# Mutating a nanobody against the thioesterase YigI

YigI is a medium/long-chain acyl-CoA thioesterase from Pseudomonadota. The site modelled here is a stretch of beta strands and adjoining loops, with a mix of charged, aromatic and aliphatic side chains.

Target sequence: MSKTRIPFPIHIPFVEKLGLELHGFGHGHADLRVDLTEAHTNSWEVAHGGVVMTMLDVAMAHAARSAHAFEPGHRGGVATIEMKTSFMRPAQGQLRAVGKLLHKTATMAFCEAHLYDDSGELCAHASGTFKVLRGLPGRDGVKHTKAVTPPPDQP

The binder is a 126-residue nanobody that reaches the site through its CDR2 and CDR3 loops. Residues are numbered sequentially along each chain, not by an antibody scheme.

Starting binder: EVQLVESGGGLVQAGDSLRLSCTASGRTLSDASVAWFRQAPGKEREFVSVIFWLILSTDYADSVRGRFSISADSAKNTVYLQMNSLKPEDTAVYYCAVNNGDLFRNPKRPENYDHWGQGTQVTVSS

Predicted complex (target, then binder):
Amino acid sequence: MSKTRIPFPIHIPFVEKLGLELHGFGHGHADLRVDLTEAHTNSWEVAHGGVVMTMLDVAMAHAARSAHAFEPGHRGGVATIEMKTSFMRPAQGQLRAVGKLLHKTATMAFCEAHLYDDSGELCAHASGTFKVLRGLPGRDGVKHTKAVTPPPDQP
Amino acid sequence: EVQLVESGGGLVQAGDSLRLSCTASGRTLSDASVAWFRQAPGKEREFVSVIFWLILSTDYADSVRGRFSISADSAKNTVYLQMNSLKPEDTAVYYCAVNNGDLFRNPKRPENYDHWGQGTQVTVSS
């Protein structure tokens, strides 16, 4: 059984529940995949727009994460500020979202993502703006991301 | 200026393994997408496998998934295709191809590759 997936660098319950897979990230890029099931589909039996948006969002966020140095034990993350999604074609089969960092500052990342079906056809596009945070303010102090494994070494 | 040289092809029997190599000169491959395509007589060139070297992500055609494995060696500027459990239908000329590493290109389309090797013959007899 050949698998090319790698562990996500942080624990993301929603992403895990959807069965999204990380297949690589580094140097301002990320490769996310899912094998669609009926649970992912809309009433037209193709990928629900929310699943598509989640894949694009997570791909952009990981592209941004890959370009920021995180110290061992660092619990910060990348938070979505805004994104715009265009849905161009129905998405079916194994889907692949590629995220790309366009530009970064010390605290912000500007990204783009494409979503492809298993034939390699472009199904959706997004652009987005992300904030790099050491922690997320919450009602009980600053929240941190949960680490599952350290981020993979970059090539 | 960019040259890709494939090696490792040959005549083998069904069930055997081969390892193909693709070595580049004139550029480093460490930020490239490098793919293997194959062409059997009378057929169009078909996608076999790709490595997106920048992030070490890989993909495979369904017909070879689980049997073939693509990998990279940056010190040797070389991409490998390990082919296990070979079948007569794997008989083809195998080509490596490279583009400038834009992960937004469809890796399965031959027209998205800028440079090609000359090919190496793989023949699998029953």

Every structure and outcome here comes from computer prediction, not from measurement. Each variant adds one mutation to the running best, initially the starting binder, and is compared with it.

## Phenylalanine in place of Leu54

Against YigI, phenylalanine in place of Leu54 makes for a much worse predicted binder. In CDR2, the leucine rests against the target's His27. The variant yields no reliable pose, so contacts cannot explain the loss, though a rigid ring may simply fit badly here.

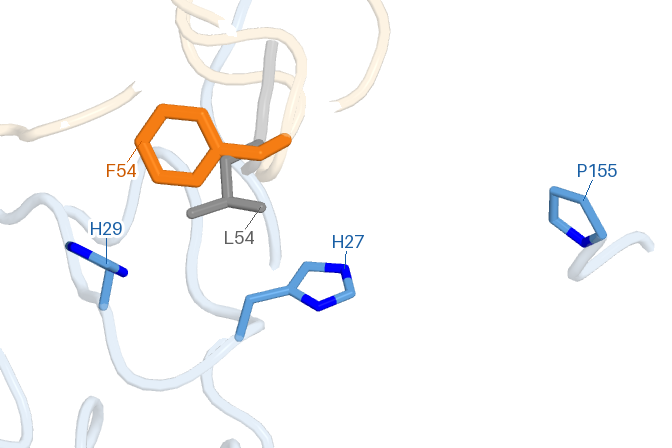
Phenylalanine in place of Leu54 near the target's His27 and His29, with the old side chain gray, the new one orange and target residues blue. The close-ups each come from a single predicted structure, whose polar contacts are dashed; the discussion ignores those that don't recur across predictions.

## Asparagine in place of Ser57

If asparagine replaces Ser57 in CDR2, predicted binding is far poorer. The serine hydrogen bonds to the target's Asp31 and Arg33. Asparagine is polar too, but its longer amide may not suit the spacing. That remains a guess, since this variant cannot be placed with confidence.

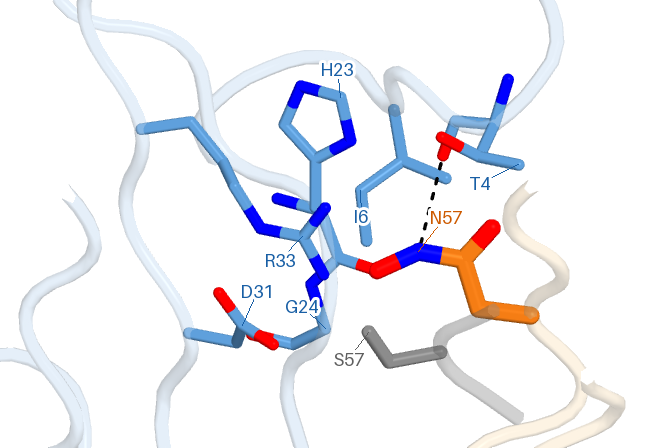
Asparagine in place of Ser57, with the target's His23, Asp31 and Arg33.

## Phenylalanine in place of Leu103

Set against the running best, the variant with phenylalanine in place of Leu103 is a weaker binder in the model. Both side chains lie against the target's His29 and Val98 from CDR3. The ring finds no new partner, and the contacts leave the decline unexplained.

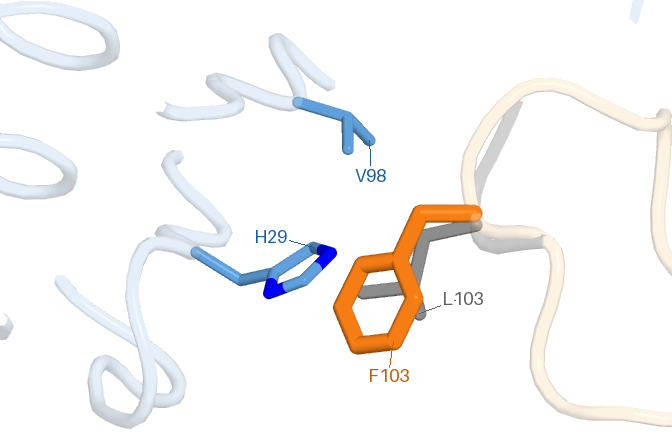
Phenylalanine in place of Leu103, beside the target's His29 and Val98.

## Tryptophan in place of Phe104

Tryptophan in place of Phe104 makes for a worse predicted binder. This CDR3 phenylalanine nestles among the target's Val98, Lys100, Glu112, Ala113 and His114, while its backbone hydrogen bonds to Tyr116. Tryptophan keeps everything except Val98, which suggests that the smaller ring matches this surface better.

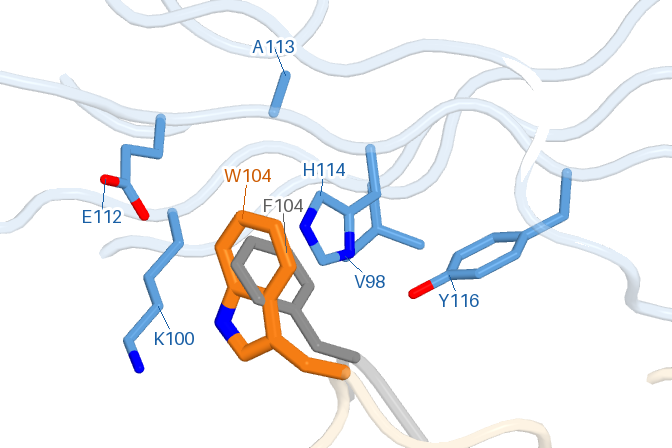
Tryptophan in place of Phe104, among the target's Val98, Lys100, Glu112 and His114.

## Tyrosine in place of Asp59

With tyrosine in place of Asp59, binding is predicted to be better. The CDR2 aspartate only grazes the target's Arg33. Tyrosine lies against that arginine and hydrogen bonds to the backbone of the target's Asp118. Aromatic rings pair well with arginine, and the longer reach probably helps too.

Elsewhere, the binder's Lys108 meets the target's Ser119, its Ser57 loses the bond to Arg33, and its Asp62 comes near the like-charged Asp118. Tyr59 joins the running best.

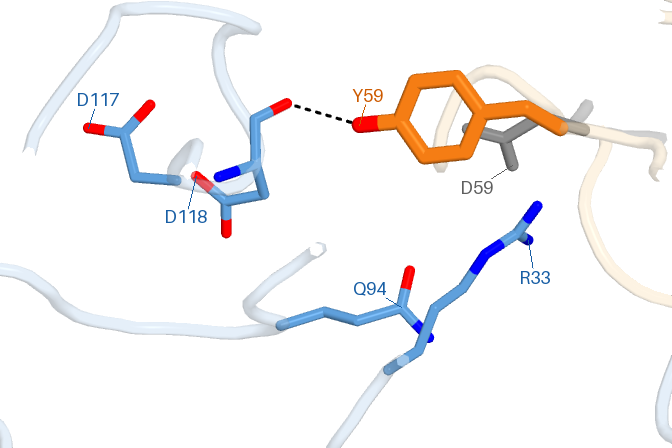
Tyrosine in place of Asp59, with the target's Arg33 and Asp118.

## Leucine in place of Asn106

The variant with leucine in place of Asn106 is a weaker predicted binder than the running best. In CDR3, the asparagine touches the target's Gly120 and hydrogen bonds to its backbone. Leucine's side chain cannot make that bond and leans on the target's Tyr116 instead. The polar link appears to matter, since even a new salt bridge from the binder's Asp102 to the target's Lys100 does not compensate.

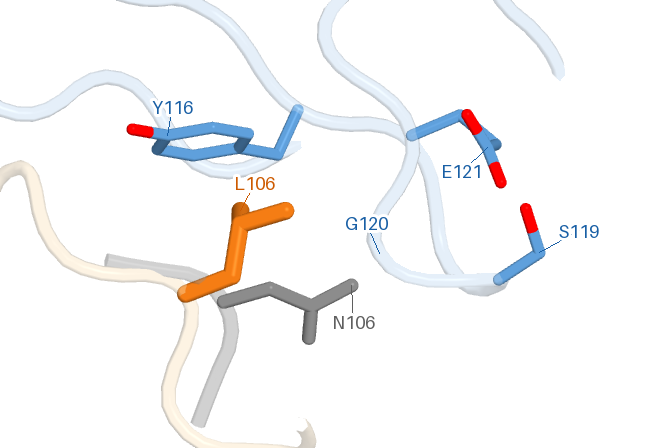
Leucine in place of Asn106, near the target's Tyr116, Ser119 and Gly120.

## Phenylalanine in place of Arg105

Phenylalanine in place of Arg105 makes for a better predicted binder. The CDR3 arginine hardly reaches the target's Tyr116, whereas Phe105 makes a backbone hydrogen bond to it as neighbouring Phe104 gives one up. The binder's Asp102 gains a salt bridge with the target's Lys100, its Asp62 no longer crowds Asp118, and its Leu103 leaves Val98.

Since the new bond uses the backbone, the ring may work indirectly by settling the loop. Phe105 is carried forward alongside Tyr59.

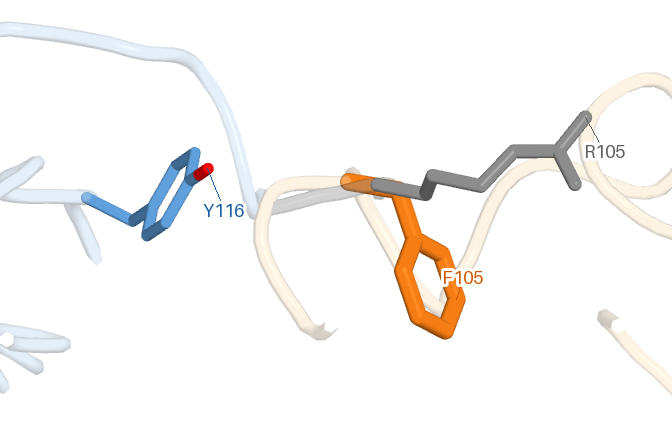
Phenylalanine in place of Arg105, beside the target's Tyr116.

## Methionine in place of Ile55

If methionine replaces Ile55, binding is likely to be comparable. The CDR2 isoleucine covers the target's Gly24, Phe25 and Gly26. Methionine instead reaches His29, Ala30, Asp31 and Val98, and forms a main-chain hydrogen bond with Phe25. One hydrophobic fit seems to be traded for another, and the running best keeps isoleucine.

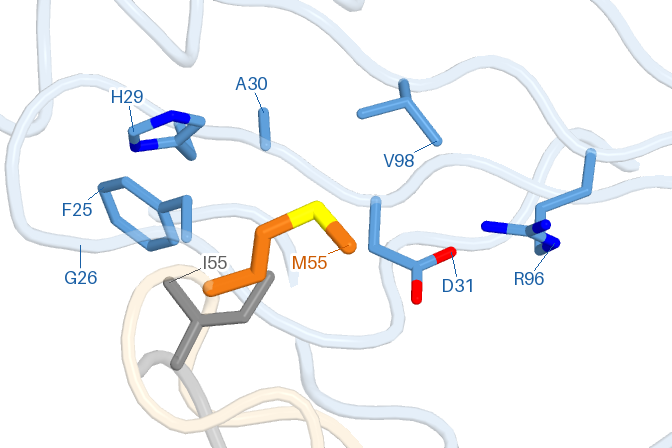
Methionine in place of Ile55, with the target's Phe25, His29, Asp31 and Val98.

## Glycine in place of Asn106

The variant with glycine in place of Asn106 is predicted to bind far more weakly. In the running best, the asparagine hydrogen bonds to the backbone of the target's Ser119 and Gly120. Glycine merely brushes Tyr116 and Gly120, and the binder shifts its pose. Together with the leucine result, this suggests that the amide anchors CDR3.

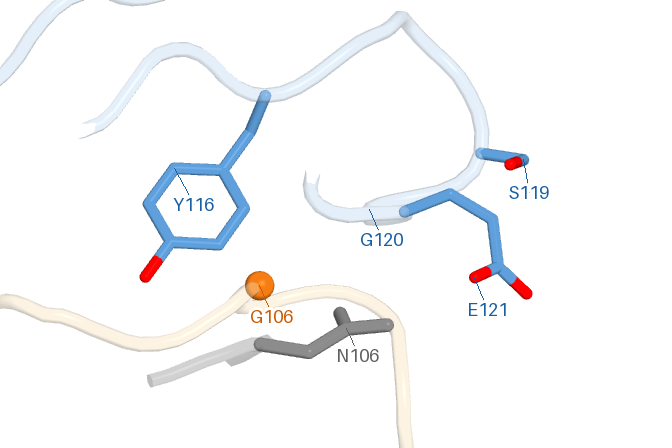
Glycine in place of Asn106, near the target's Tyr116, Ser119 and Gly120.

## Tyrosine in place of Arg109

Tyrosine in place of Arg109 makes for a worse binder in the model. The CDR3 arginine forms a salt bridge with the target's Glu121. Tyrosine still hydrogen bonds to that carboxylate, but a neutral hydroxyl is probably a poor substitute for an opposite charge.

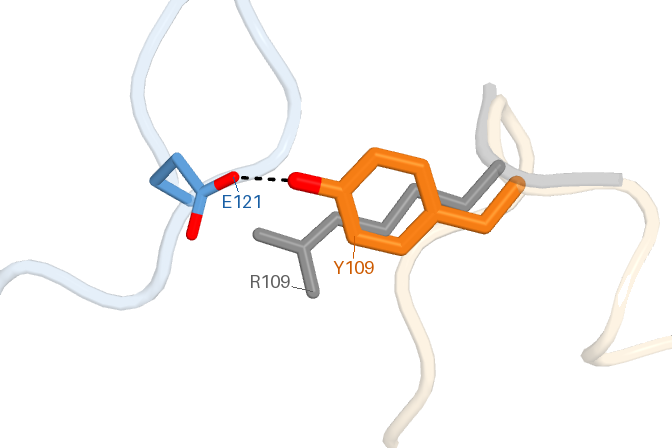
Tyrosine in place of Arg109, with the target's Glu121.

## Threonine in place of Ser57

With threonine in place of Ser57, binding is expected to be poorer. The serine now touches the target's His23 and Asp31 and hydrogen bonds to the latter. Threonine keeps the packing but loses the bond, perhaps because its extra methyl turns the hydroxyl away.

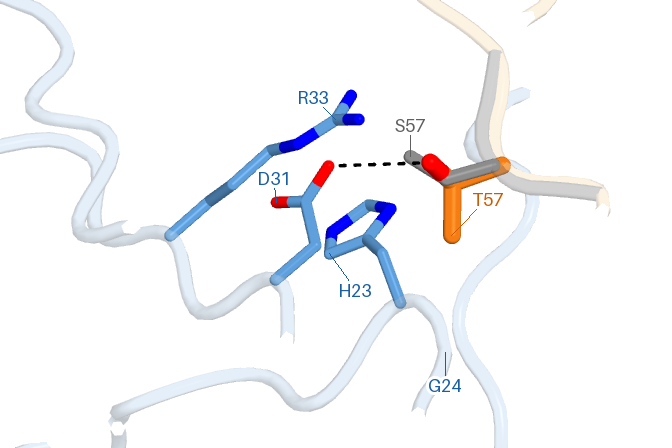
Threonine in place of Ser57, beside the target's His23 and Asp31.

## Threonine in place of Leu103

The variant with threonine in place of Leu103 is a weaker predicted binder. Both residues touch the target's His29, so the contacts offer no clear cause. With phenylalanine also falling short, a mid-sized aliphatic side chain may fit best.

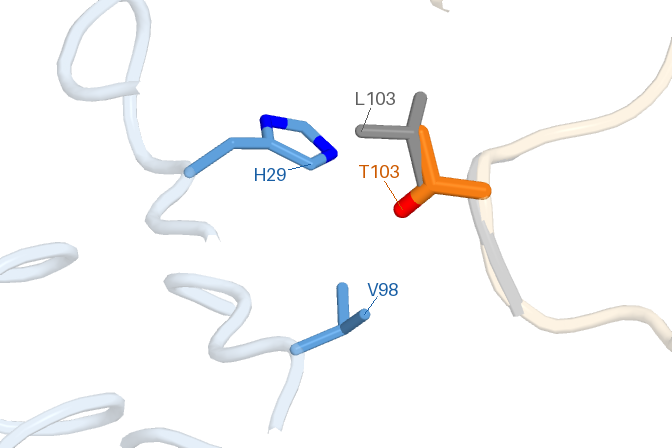
Threonine in place of Leu103, near the target's His29 and Val98.

## Glycine in place of Ser57

Glycine in place of Ser57 makes for a worse predicted binder. It loses serine's hydrogen bond to the target's Asp31 and scarcely reaches His23. Read with asparagine and threonine, this points to a need for a small, precisely placed hydroxyl.

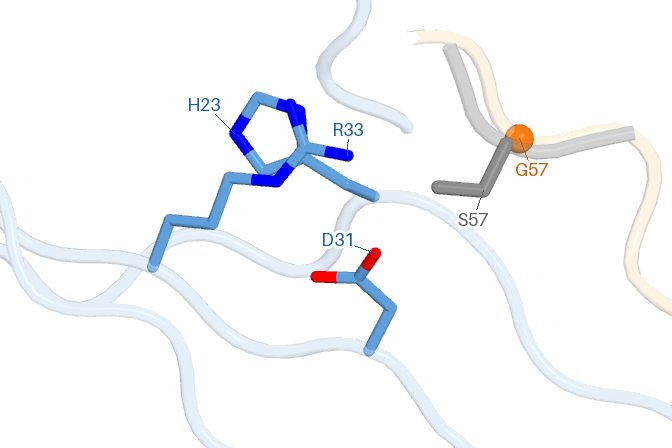
Glycine in place of Ser57, with the target's His23, Asp31 and Arg33.

## Alanine in place of Phe105

If alanine replaces Phe105, predicted binding is poorer. The backbone hydrogen bond to the target's Tyr116 disappears, leaving no lasting contact here. The binder's Asp102 also loses its salt bridge to the target's Lys100, and its Asp62 returns to the vicinity of Asp118. This largely undoes the changes that came with phenylalanine, suggesting that the ring itself matters, beyond the removal of arginine.

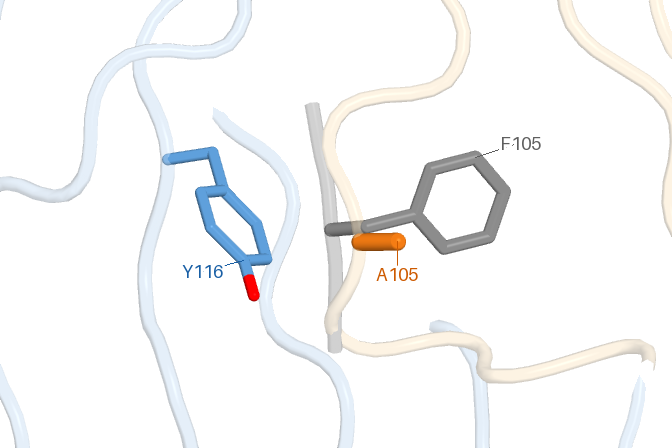
Alanine in place of Phe105, beside the target's Tyr116.

## Valine in place of Phe52

The variant with valine in place of Phe52 is a far weaker binder in the model. The CDR2 phenylalanine lies against the target's Arg96, a pairing that can offer cation–π attraction. Valine, probably too short, holds no steady contact, and the binder's Leu54 also loses touch with the target's His29.

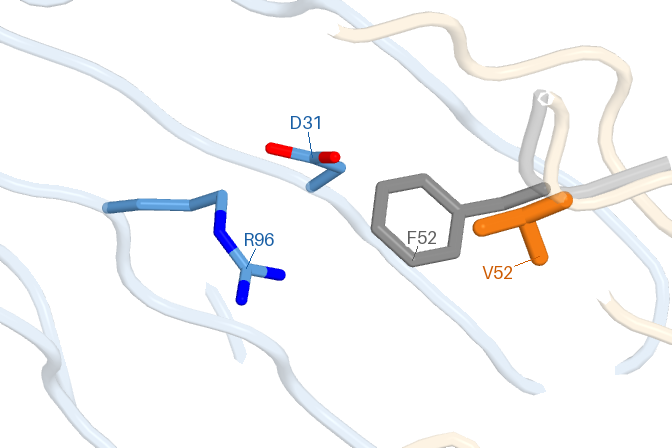
Valine in place of Phe52, near the target's Asp31 and Arg96.

## Proline in place of Phe105

Proline in place of Phe105 makes for a much worse predicted binder. The phenylalanine's backbone hydrogen bonds to the target's Tyr116, while the variant has no dependable pose to inspect. Proline lacks a backbone NH and restricts loop shape, either of which could be responsible.

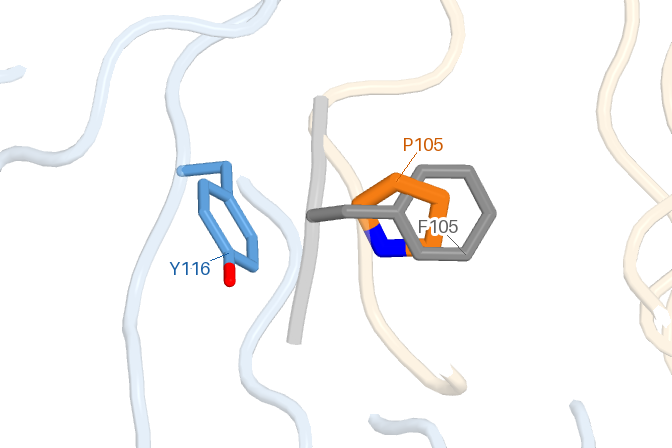
Proline in place of Phe105, with the target's Tyr116.

## Arginine in place of Lys108

With arginine in place of Lys108, binding is likely to be about the same. Both hydrogen bond from CDR3 to the backbone of the target's Asp118, and arginine also touches Ser119. Either long, positive side chain seems to serve, and lysine stays.

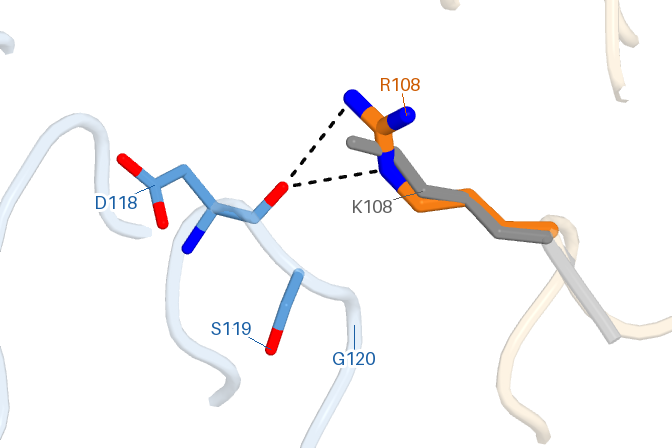
Arginine in place of Lys108, beside the target's Asp118 and Ser119.

## The best design

The best design carries tyrosine in place of Asp59 and phenylalanine in place of Arg105. It is predicted to bind far better than the starting binder, with moderate confidence in the modelled interface.

Final binder: EVQLVESGGGLVQAGDSLRLSCTASGRTLSDASVAWFRQAPGKEREFVSVIFWLILSTYYADSVRGRFSISADSAKNTVYLQMNSLKPEDTAVYYCAVNNGDLFFNPKRPENYDHWGQGTQVTVSS

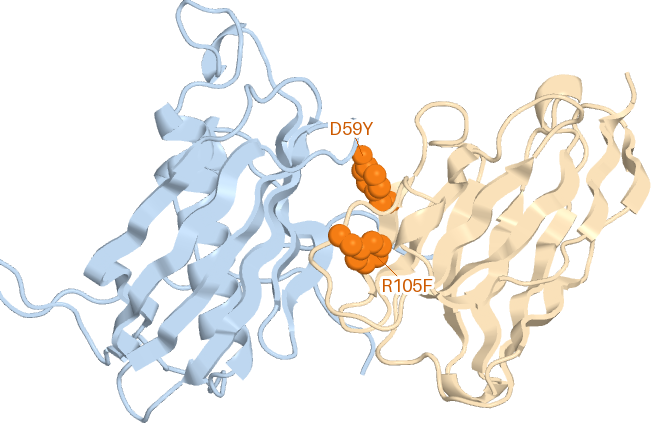
The final complex, with YigI pale blue, the nanobody pale orange and the mutated side chains as orange spheres.

## What YigI wants from a binder

In CDR2, the predictions favor aromatic rings against the target's arginines: Phe52 on Arg96 and Tyr59 on Arg33. They also favor Ser57, whose small hydroxyl bonds to the target's Asp31, and Leu54 beside His27.

In CDR3, they favor Leu103 against the target's His29, Phe104 on the patch around Val98 and His114, and Phe105, which appears to position the backbone at Tyr116. The binder's polar anchors are Asn106, bonded to the target's Ser119 and Gly120 backbone, and Arg109, paired with Glu121. Its Asp102 adds a salt bridge to the target's Lys100.

There is modelled room for isoleucine or methionine at binder position 55, and for lysine or arginine at 108. The predictions discourage bulkier rings at 54, 103 and 104, smaller side chains at 52, 103 and 105, proline at 105, and giving up the polar links at 57 and 106 or the charge at 109.